# Designing a minibinder against MraZ

The target is the transcriptional regulator MraZ from Anaerolineae.

Target sequence: MTKTMFYGQYTSQIDTNRSITLPGYFLNELAGNIYMIQGFDRNLIIMSENSFTKLYQRVIGLNMADPLVRLLARLLLGNTVLTQLKEADKMQLSERLSDYAELSEENQAVLVGQGDHVEIWSQPNWEKQNLDLQDSVTNANRFASLDLSF

Starting binder sequence: SEDEAKLRVVLPFVSNSLLSKDAEEMASSIAEVEEVAKHTGFPEEHMKIIRKLLDLMREARDDPERRREIIEKLEKSGGKSPYEFIKDLIS

Predicted starting complex, target first:
């Protein structure tokens, strides 16, 4: 059974219709419905329908009487936008999600494969994220109370 | 840690509320964070952060000029993790 595998880092311009072009490598796994999820770090996450269905089933299986679970569900499910590829390889961003992730014509989008999903970052935000990771000693000293998931 | 993962759920919710919600919507968001804090066993160091976040949300609810200042700080902090984003606002 073939599993979805996204890897690598690519850049794409954001056009006047708030659309980005996906690299050909990603297209085989994103041919149908694409689920665009609000990420934790001013980024977006996109998943195939299969991967999103697994995420959905896991979240829905949690105890929804727990208010923390309800916040998690809002972040991962409630802000999610369903979209599809246009012109074979273009994905349109919603205005809300592009604003959240600071994705605009002014900057390139960086697409990062993460196994069963792709992250989308603005170029400036990705550069800040990479500089923080490279300076691991400084980050450890500044953020000892938080575990950075990278 | 599991405690840190729980806080990482709360921080984006607060950030999104500050950026996008009017006073009445903010009141609803405050109530949700209060409910989470009441029912989730956060360690005291995290509860200090959550109380500061709640104070910030209440300021944004009650004072349009303060809300504008908070939004400007959040917009200038683009690219930071949710923790850095909020830490800069409350420090």
């Amino acid at each position: 059974m073939t599993k979805t595998m996204f890897y690598g880092q690519y850049t794409s311009q954001i056009d006047t219709n708030r659309s980005i072009t996906l690299p050909g490598y990603f297209l085989n796994e994103l041919a149908g419905n694409i689920y665009m999820i609000q990420g934790f770090d001013r980024n977006l996450i996109i998943m195939s329908e299969n991967s999103f269905t697994k995420l959905y089933q896991r979240v829905i299986g949690l105890n929804m009487a727990d208010p923390l679970v309800r916040l998690l569900a809002r972040l991962l499910l409630g802000n999610t936008v369903l979209t599809q590829l246009k012109e074979a390889d273009k994905m349109q961003l919603s205005e809300r999600l592009s604003d959240y992730a600071e994705l605009s014509e002014e900057n390139q989008a960086v697409l990062v494969g993460q196994g069963d999903h792709v992250e989308i970052w603005s170029q400036p935000n990705w550069e800040k994220q990479n500089l923080d990771l490279q300076d691991s000693v400084t980050n450890a000293n500044r953020f000892a109370s938080l575990d950075l998931s990278f | 840690s599991e405690d840190e993962a729980k806080l990482r759920v709360v921080l984006p919710f607060v950030s999104n509320s500050l950026l996008s919600k009017d006073a009445e919507e903010m009141a609803s968001s405050i109530a949700e964070v209060e409910e989470v804090a009441k029912h989730t066993g956060f360690p005291e160091e995290h509860m200090k952060i959550i109380r500061k976040l709640l104070d910030l949300m209440r300021e944004a609810r009650d004072d349009p000029e303060r809300r504008r200042e908070i939004i400007e700080k959040l917009e200038k902090s683009g690219g930071k993790s949710p923790y850095e984003f909020i830490k800069d606002l409350i420090s």

All the structures and outcomes described here are model predictions, and none comes from an experiment.

## L53→A

Q: What happens when L53, in the binder's third helix, is trimmed to alanine?

A: The mutant is expected to be a stronger binder than the starting design, and it becomes the baseline. Neither leucine nor alanine keeps a steady contact with the target here, but the whole binder settles into a different position. Its S81 comes to rest against the target's D41. Meanwhile, binder P12 and V36 slip away from target L75 and L71, respectively, and binder S15 loses its hydrogen bond to target R42. A smaller side chain may let the helices sit together differently, though the contacts alone don't account for the gain.

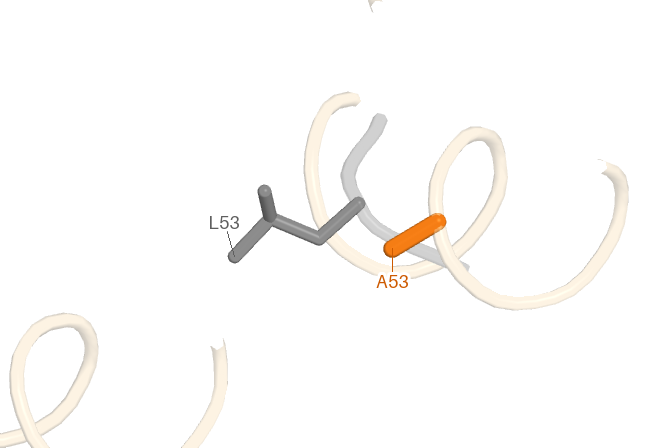
L53→A, with no target residue near enough to draw, in the colours used for all close-ups: old side chain gray, new one orange, target residues blue. In every panel, a dashed line is a polar contact in that particular model; the discussion ignores those that don't recur across predictions.

## V10→M

Q: How does the binder respond to methionine in place of V10, in its first helix?

A: A much weaker binder is expected, so V10 stays. The valine only grazes the target's L68 and L71, and with methionine the model can no longer place the binder reliably. Methionine is also hydrophobic, but it reaches farther than valine. That extra length may crowd the target's leucines or the binder's own core.

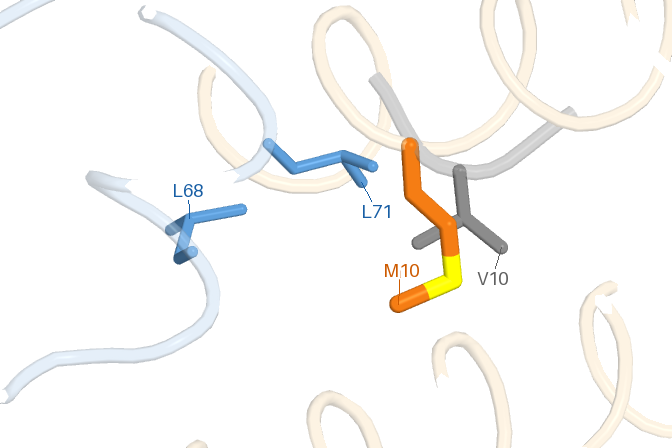
V10→M beside the target's L68 and L71.

## E4→R

Q: What about reversing a charge near the start of the first helix, with E4→R?

A: This mutant is expected to be a weaker binder than the baseline and is set aside. E4 has no lasting contact with the target, yet the arginine version has no dependable predicted position, so the contacts offer no explanation. One possibility lies within the binder: a negative charge generally stabilizes the beginning of a helix, while a positive one works against it.

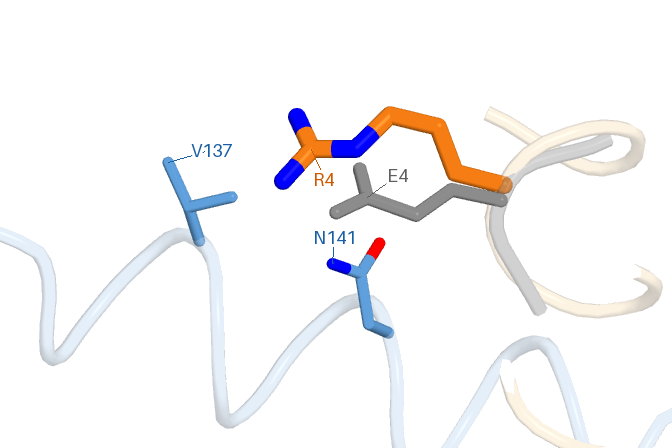
E4→R, shown with the target's V137 and N141.

## P12→T

Q: The binder's first helix contains a proline. What does P12→T do?

A: It is expected to make a stronger binder, and the baseline is now L53→A/P12→T. The proline lies against the target's F40. Threonine keeps that contact and also reaches target L75, restoring a contact lost in the earlier shift. Its branched side chain carries a methyl group that plausibly suits these two hydrophobic neighbours. Threonine also has the backbone NH that proline lacks, which may make the helix more regular.

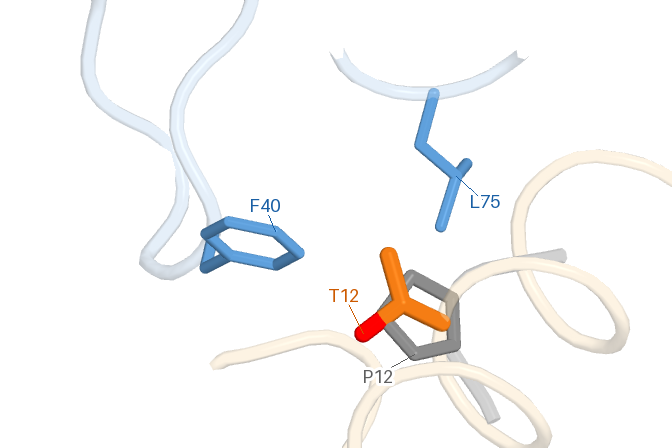
P12→T next to the target's F40 and L75.

## T12→A

Q: And if that same binder position becomes alanine?

A: The expectation is a weaker binder, and threonine is retained. Alanine still meets the target's F40 but falls short of L75. The binder shifts, bringing its N16 against target L75 and its P82 against target F40, while its V9 loses touch with target L71.

Alanine is an excellent helix former, so removing proline is probably not the whole story of the previous gain. Of the three residues tried here, only threonine bridges F40 and L75 in the baseline's setting, which suggests that reach matters.

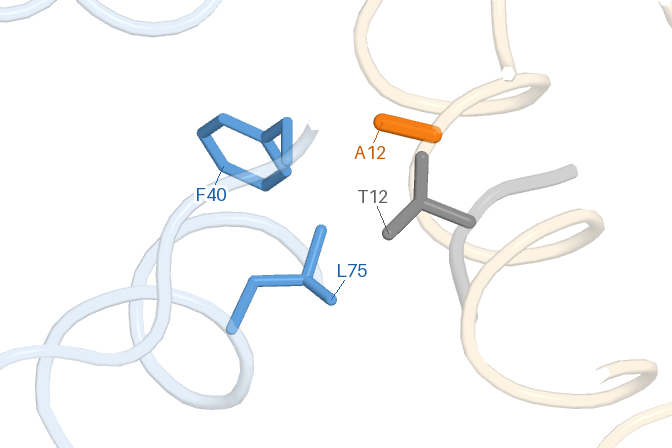
T12→A with the target's F40 and L75.

## T40→M

Q: What comes of replacing the binder's T40, in its second helix, with methionine?

A: The result is expected to be a weaker binder, so the baseline holds. Threonine just brushes the target's D66 and L68, whereas methionine settles properly against L68. That looks like a sensible hydrophobic pairing, and it leaves the decline unexplained. The longer side chain may carry a cost in fit that outweighs its new contact.

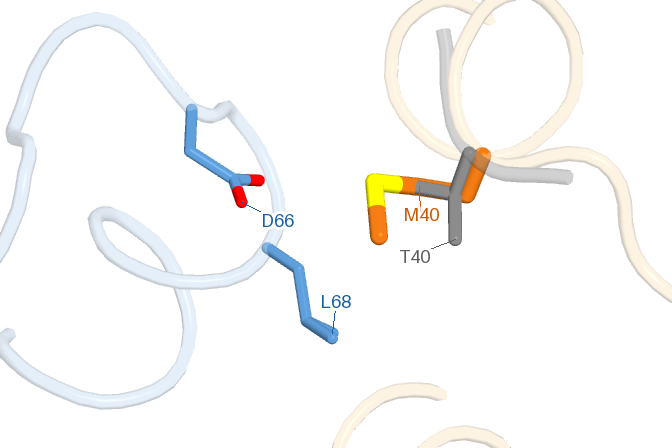
T40→M near the target's D66 and L68.

## S1→V

Q: Does it matter if the binder's first residue changes from serine to valine?

A: Predicted binding is essentially unchanged, and S1 is kept. This residue sits at the loose end of the chain, where neither version holds on to the target. A hydrophobic side chain has little to offer without a surface to lie against.

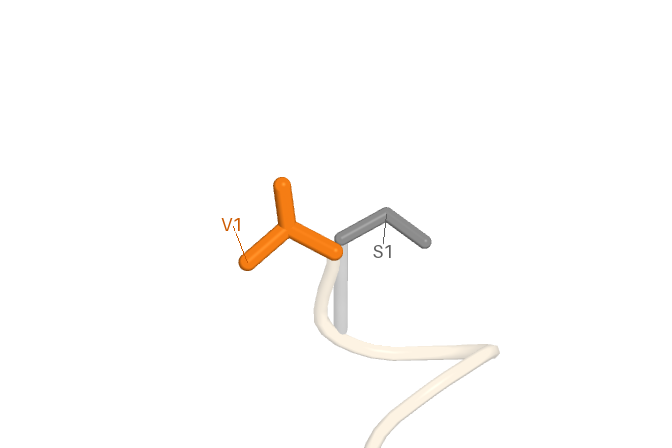
S1→V, with no target residue close enough to be shown.

## V36→Y

Q: How does tyrosine fare in place of V36, in the binder's second helix?

A: The mutant is expected to be a far weaker binder and is dropped. In the baseline, valine nestles against the target's P67, L68 and L71, a hydrophobic patch on a helix. With tyrosine, the model finds no convincing arrangement for the complex. The likely reason is size: a large, rigid ring in a space that fits valine would hold the two surfaces apart.

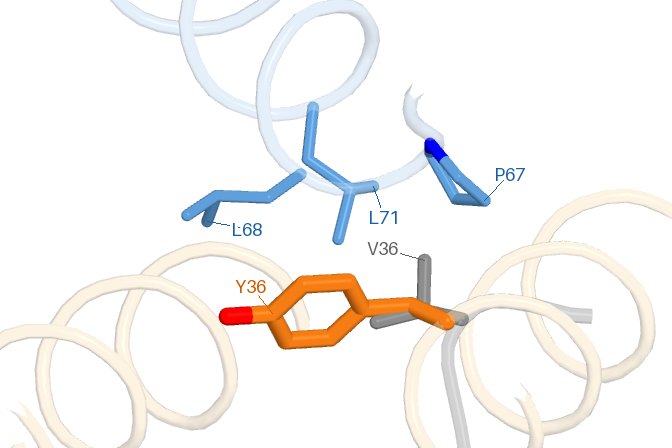
V36→Y at the target's P67, L68 and L71.

## A5→R

Q: What does a long, charged side chain do at the binder's A5, in the first helix?

A: A5→R is expected to bind about as well as the baseline, and it is not carried forward. Alanine has no regular partner on the target, and arginine only skims target S149. Elsewhere, binder H39 gains a contact with target D66. Position 5 seems to be on the fringe of the interface, with room for arginine but little use for it.

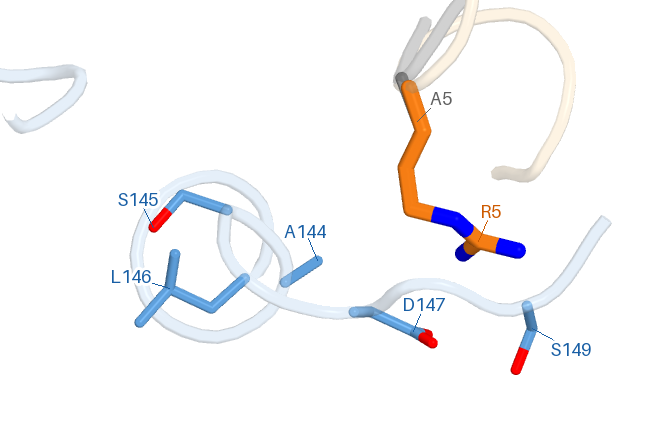
A5→R alongside the target's A144, S145, L146, D147 and S149.

## L74→W

Q: What happens when L74, in the binder's fourth helix, grows into tryptophan?

A: A much stronger binder is expected, making L53→A/P12→T/L74→W the baseline. Leucine hardly reaches the target's R42, while tryptophan lies against both R42 and target Y100. A broad aromatic ring suits this pair, since it can interact with arginine's flat, positively charged end as well as with a tyrosine ring.

The neighbouring stretch of the binder joins in. Its S77 and the backbone of its K80 form hydrogen bonds to target R42, and the backbone of its G79 forms one to target E102. Tryptophan appears to anchor this region so that the polar groups can line up.

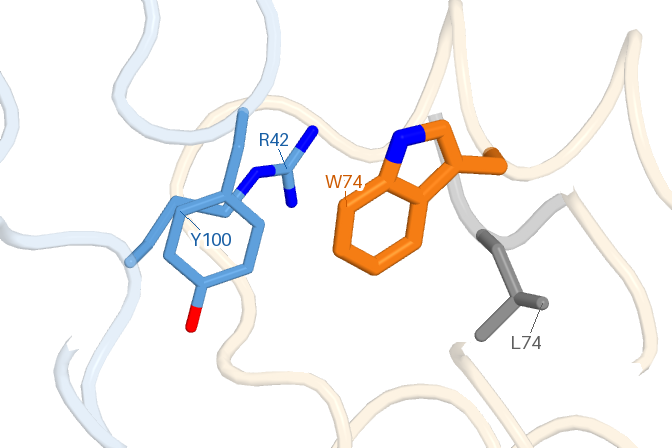
L74→W with the target's R42 and Y100.

## W74→Q

Q: What if the binder carries glutamine at position 74 instead?

A: That is expected to give a much weaker binder, so W74 remains. Glutamine makes only glancing contact with the target's R42 and none with Y100. Binder P82 moves against R42, but the hydrogen bonds from binder S77 to target R42 and from binder N16 to target Q38 disappear. A slender, polar side chain apparently cannot replace the ring's broad surface, and the effect extends to the binder's first helix.

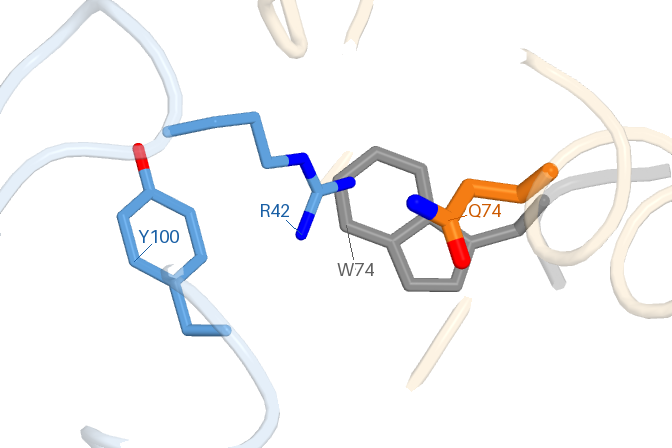
W74→Q beside the target's R42 and Y100.

## V36→A

Q: Back in the binder's second helix, what does shrinking V36 to alanine do?

A: Little change in binding is expected, and the baseline keeps valine. Alanine still touches the target's P67 and L71, giving up only L68. Taken with the tyrosine mutant, this suggests that position 36 has an upper limit on size, with some freedom below it.

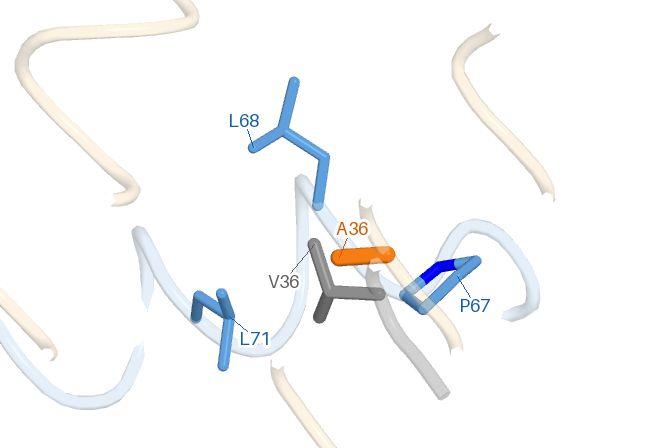
V36→A facing the target's P67, L68 and L71.

## G79→Q

Q: G79 lies in the loop after the binder's fourth helix. What happens when it becomes glutamine?

A: The mutant is expected to be a far weaker binder, and glycine stays. Glutamine rests against the target's K128, but the backbone hydrogen bond to target E102 is gone. Binder W74 also parts from target Y100, and binder S77 and N16 lose their hydrogen bonds to target R42 and Q38, respectively. Glycine permits backbone angles and close approaches that are difficult for other residues, so a side chain here probably distorts the loop or pushes it away.

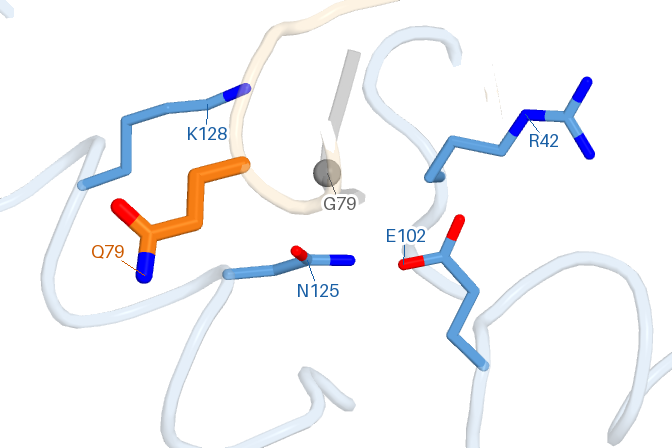
G79→Q among the target's R42, E102, N125 and K128.

## W74→H

Q: How does histidine, a smaller aromatic residue, compare with the binder's W74?

A: A much weaker binder is the expected result, which leaves tryptophan in place. Histidine lies against the target's R42 and even hydrogen-bonds to it, but misses Y100. As with glutamine, binder S77 lets go of target R42, and binder N16 of target Q38. Leucine, glutamine and histidine all fail to span R42 and Y100, so tryptophan's advantage seems to come from having a ring large enough to cover both.

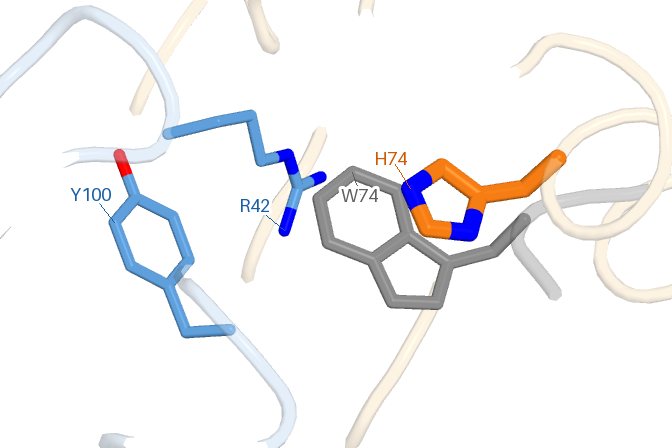
W74→H next to the target's R42 and Y100.

## K80→E

Q: What follows from reversing the charge of K80, in the binder's loop?

A: K80→E is expected to be a weaker binder and is not adopted. The hydrogen bond to the target's R42 survives, as it comes from the backbone. The contacts that change are elsewhere: binder R8 leaves target F40 and ends up near target R142, another positive charge. That rearrangement could account for the decline, although how the mutation brings it about is unclear.

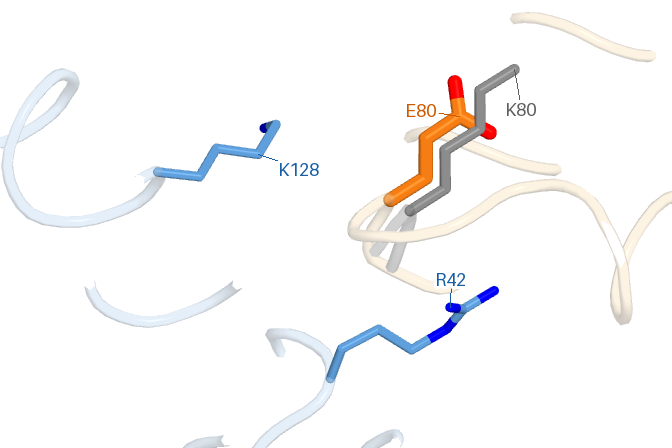
K80→E with the target's R42 and K128.

## E35→R

Q: And what of a charge reversal in the binder's second helix, E35→R?

A: Binding is expected to stay about the same, and E35 is kept. Glutamate lies against the target's P67 and forms a salt bridge with target R70. Arginine preserves the P67 contact but puts a positive charge near R70. The salt bridge therefore seems to contribute little, perhaps because water screens the charges and these long side chains can move apart.

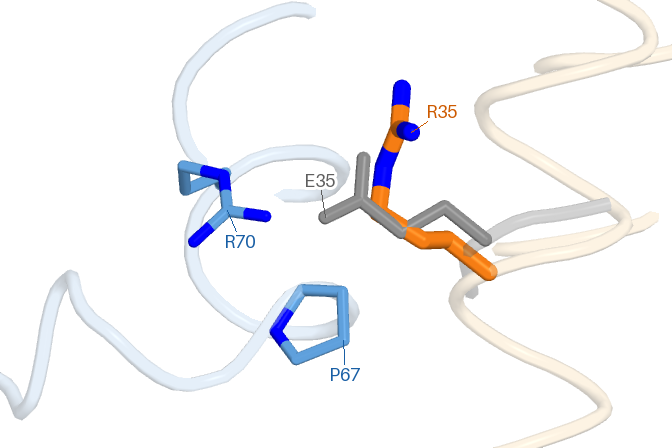
E35→R near the target's P67 and R70.

## The resulting design

The best design overall is L53→A/P12→T/L74→W. It is expected to be a much stronger binder than the starting sequence, and its interface is predicted with confidence.

Final binder sequence: SEDEAKLRVVLTFVSNSLLSKDAEEMASSIAEVEEVAKHTGFPEEHMKIIRKALDLMREARDDPERRREIIEKWEKSGGKSPYEFIKDLIS

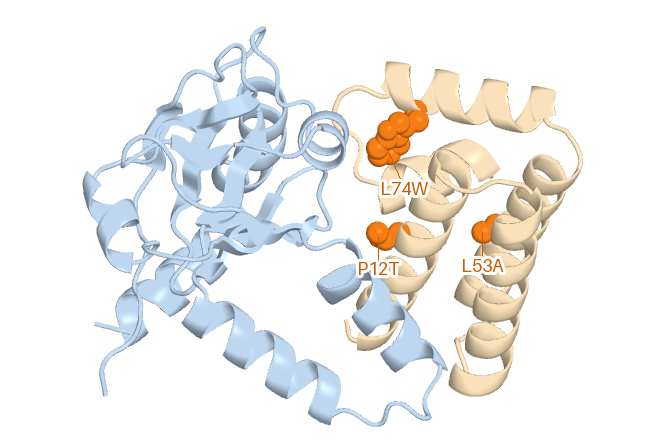
The whole final complex, with the target pale blue, the binder pale orange and the side chains that differ from the start shown as orange spheres.

## What MraZ wants from a binder

The predictions favor a binder that engages two regions. One is the hydrophobic surface formed by the target's P67, L68, L71, L72 and L75, together with F40. The binder's K6, V9, T12, F13 and V36 cover much of it. Position 12 does best with threonine, which reaches both F40 and L75, while position 36 suits a small residue such as valine or alanine. The models disfavor added bulk around this surface, whether tyrosine at binder position 36 or methionine at 10 or 40.

The other region centres on the target's R42, Y100 and E102. Here the predictions strongly favor tryptophan at binder position 74 and glycine at 79, with hydrogen bonds from S77 and the loop backbone. Smaller residues at 74 and glutamine at 79 are best avoided. The hydrogen bond between binder N16 and target Q38 also tends to vanish when this region is disturbed.

Charge matters unevenly. The models prefer to keep the binder's E4 and K80, yet tolerate losing the salt bridge from its E35. Binder positions 1 and 5 are indifferent to the changes tried, while alanine is favored over leucine at position 53, even though it lies away from the interface.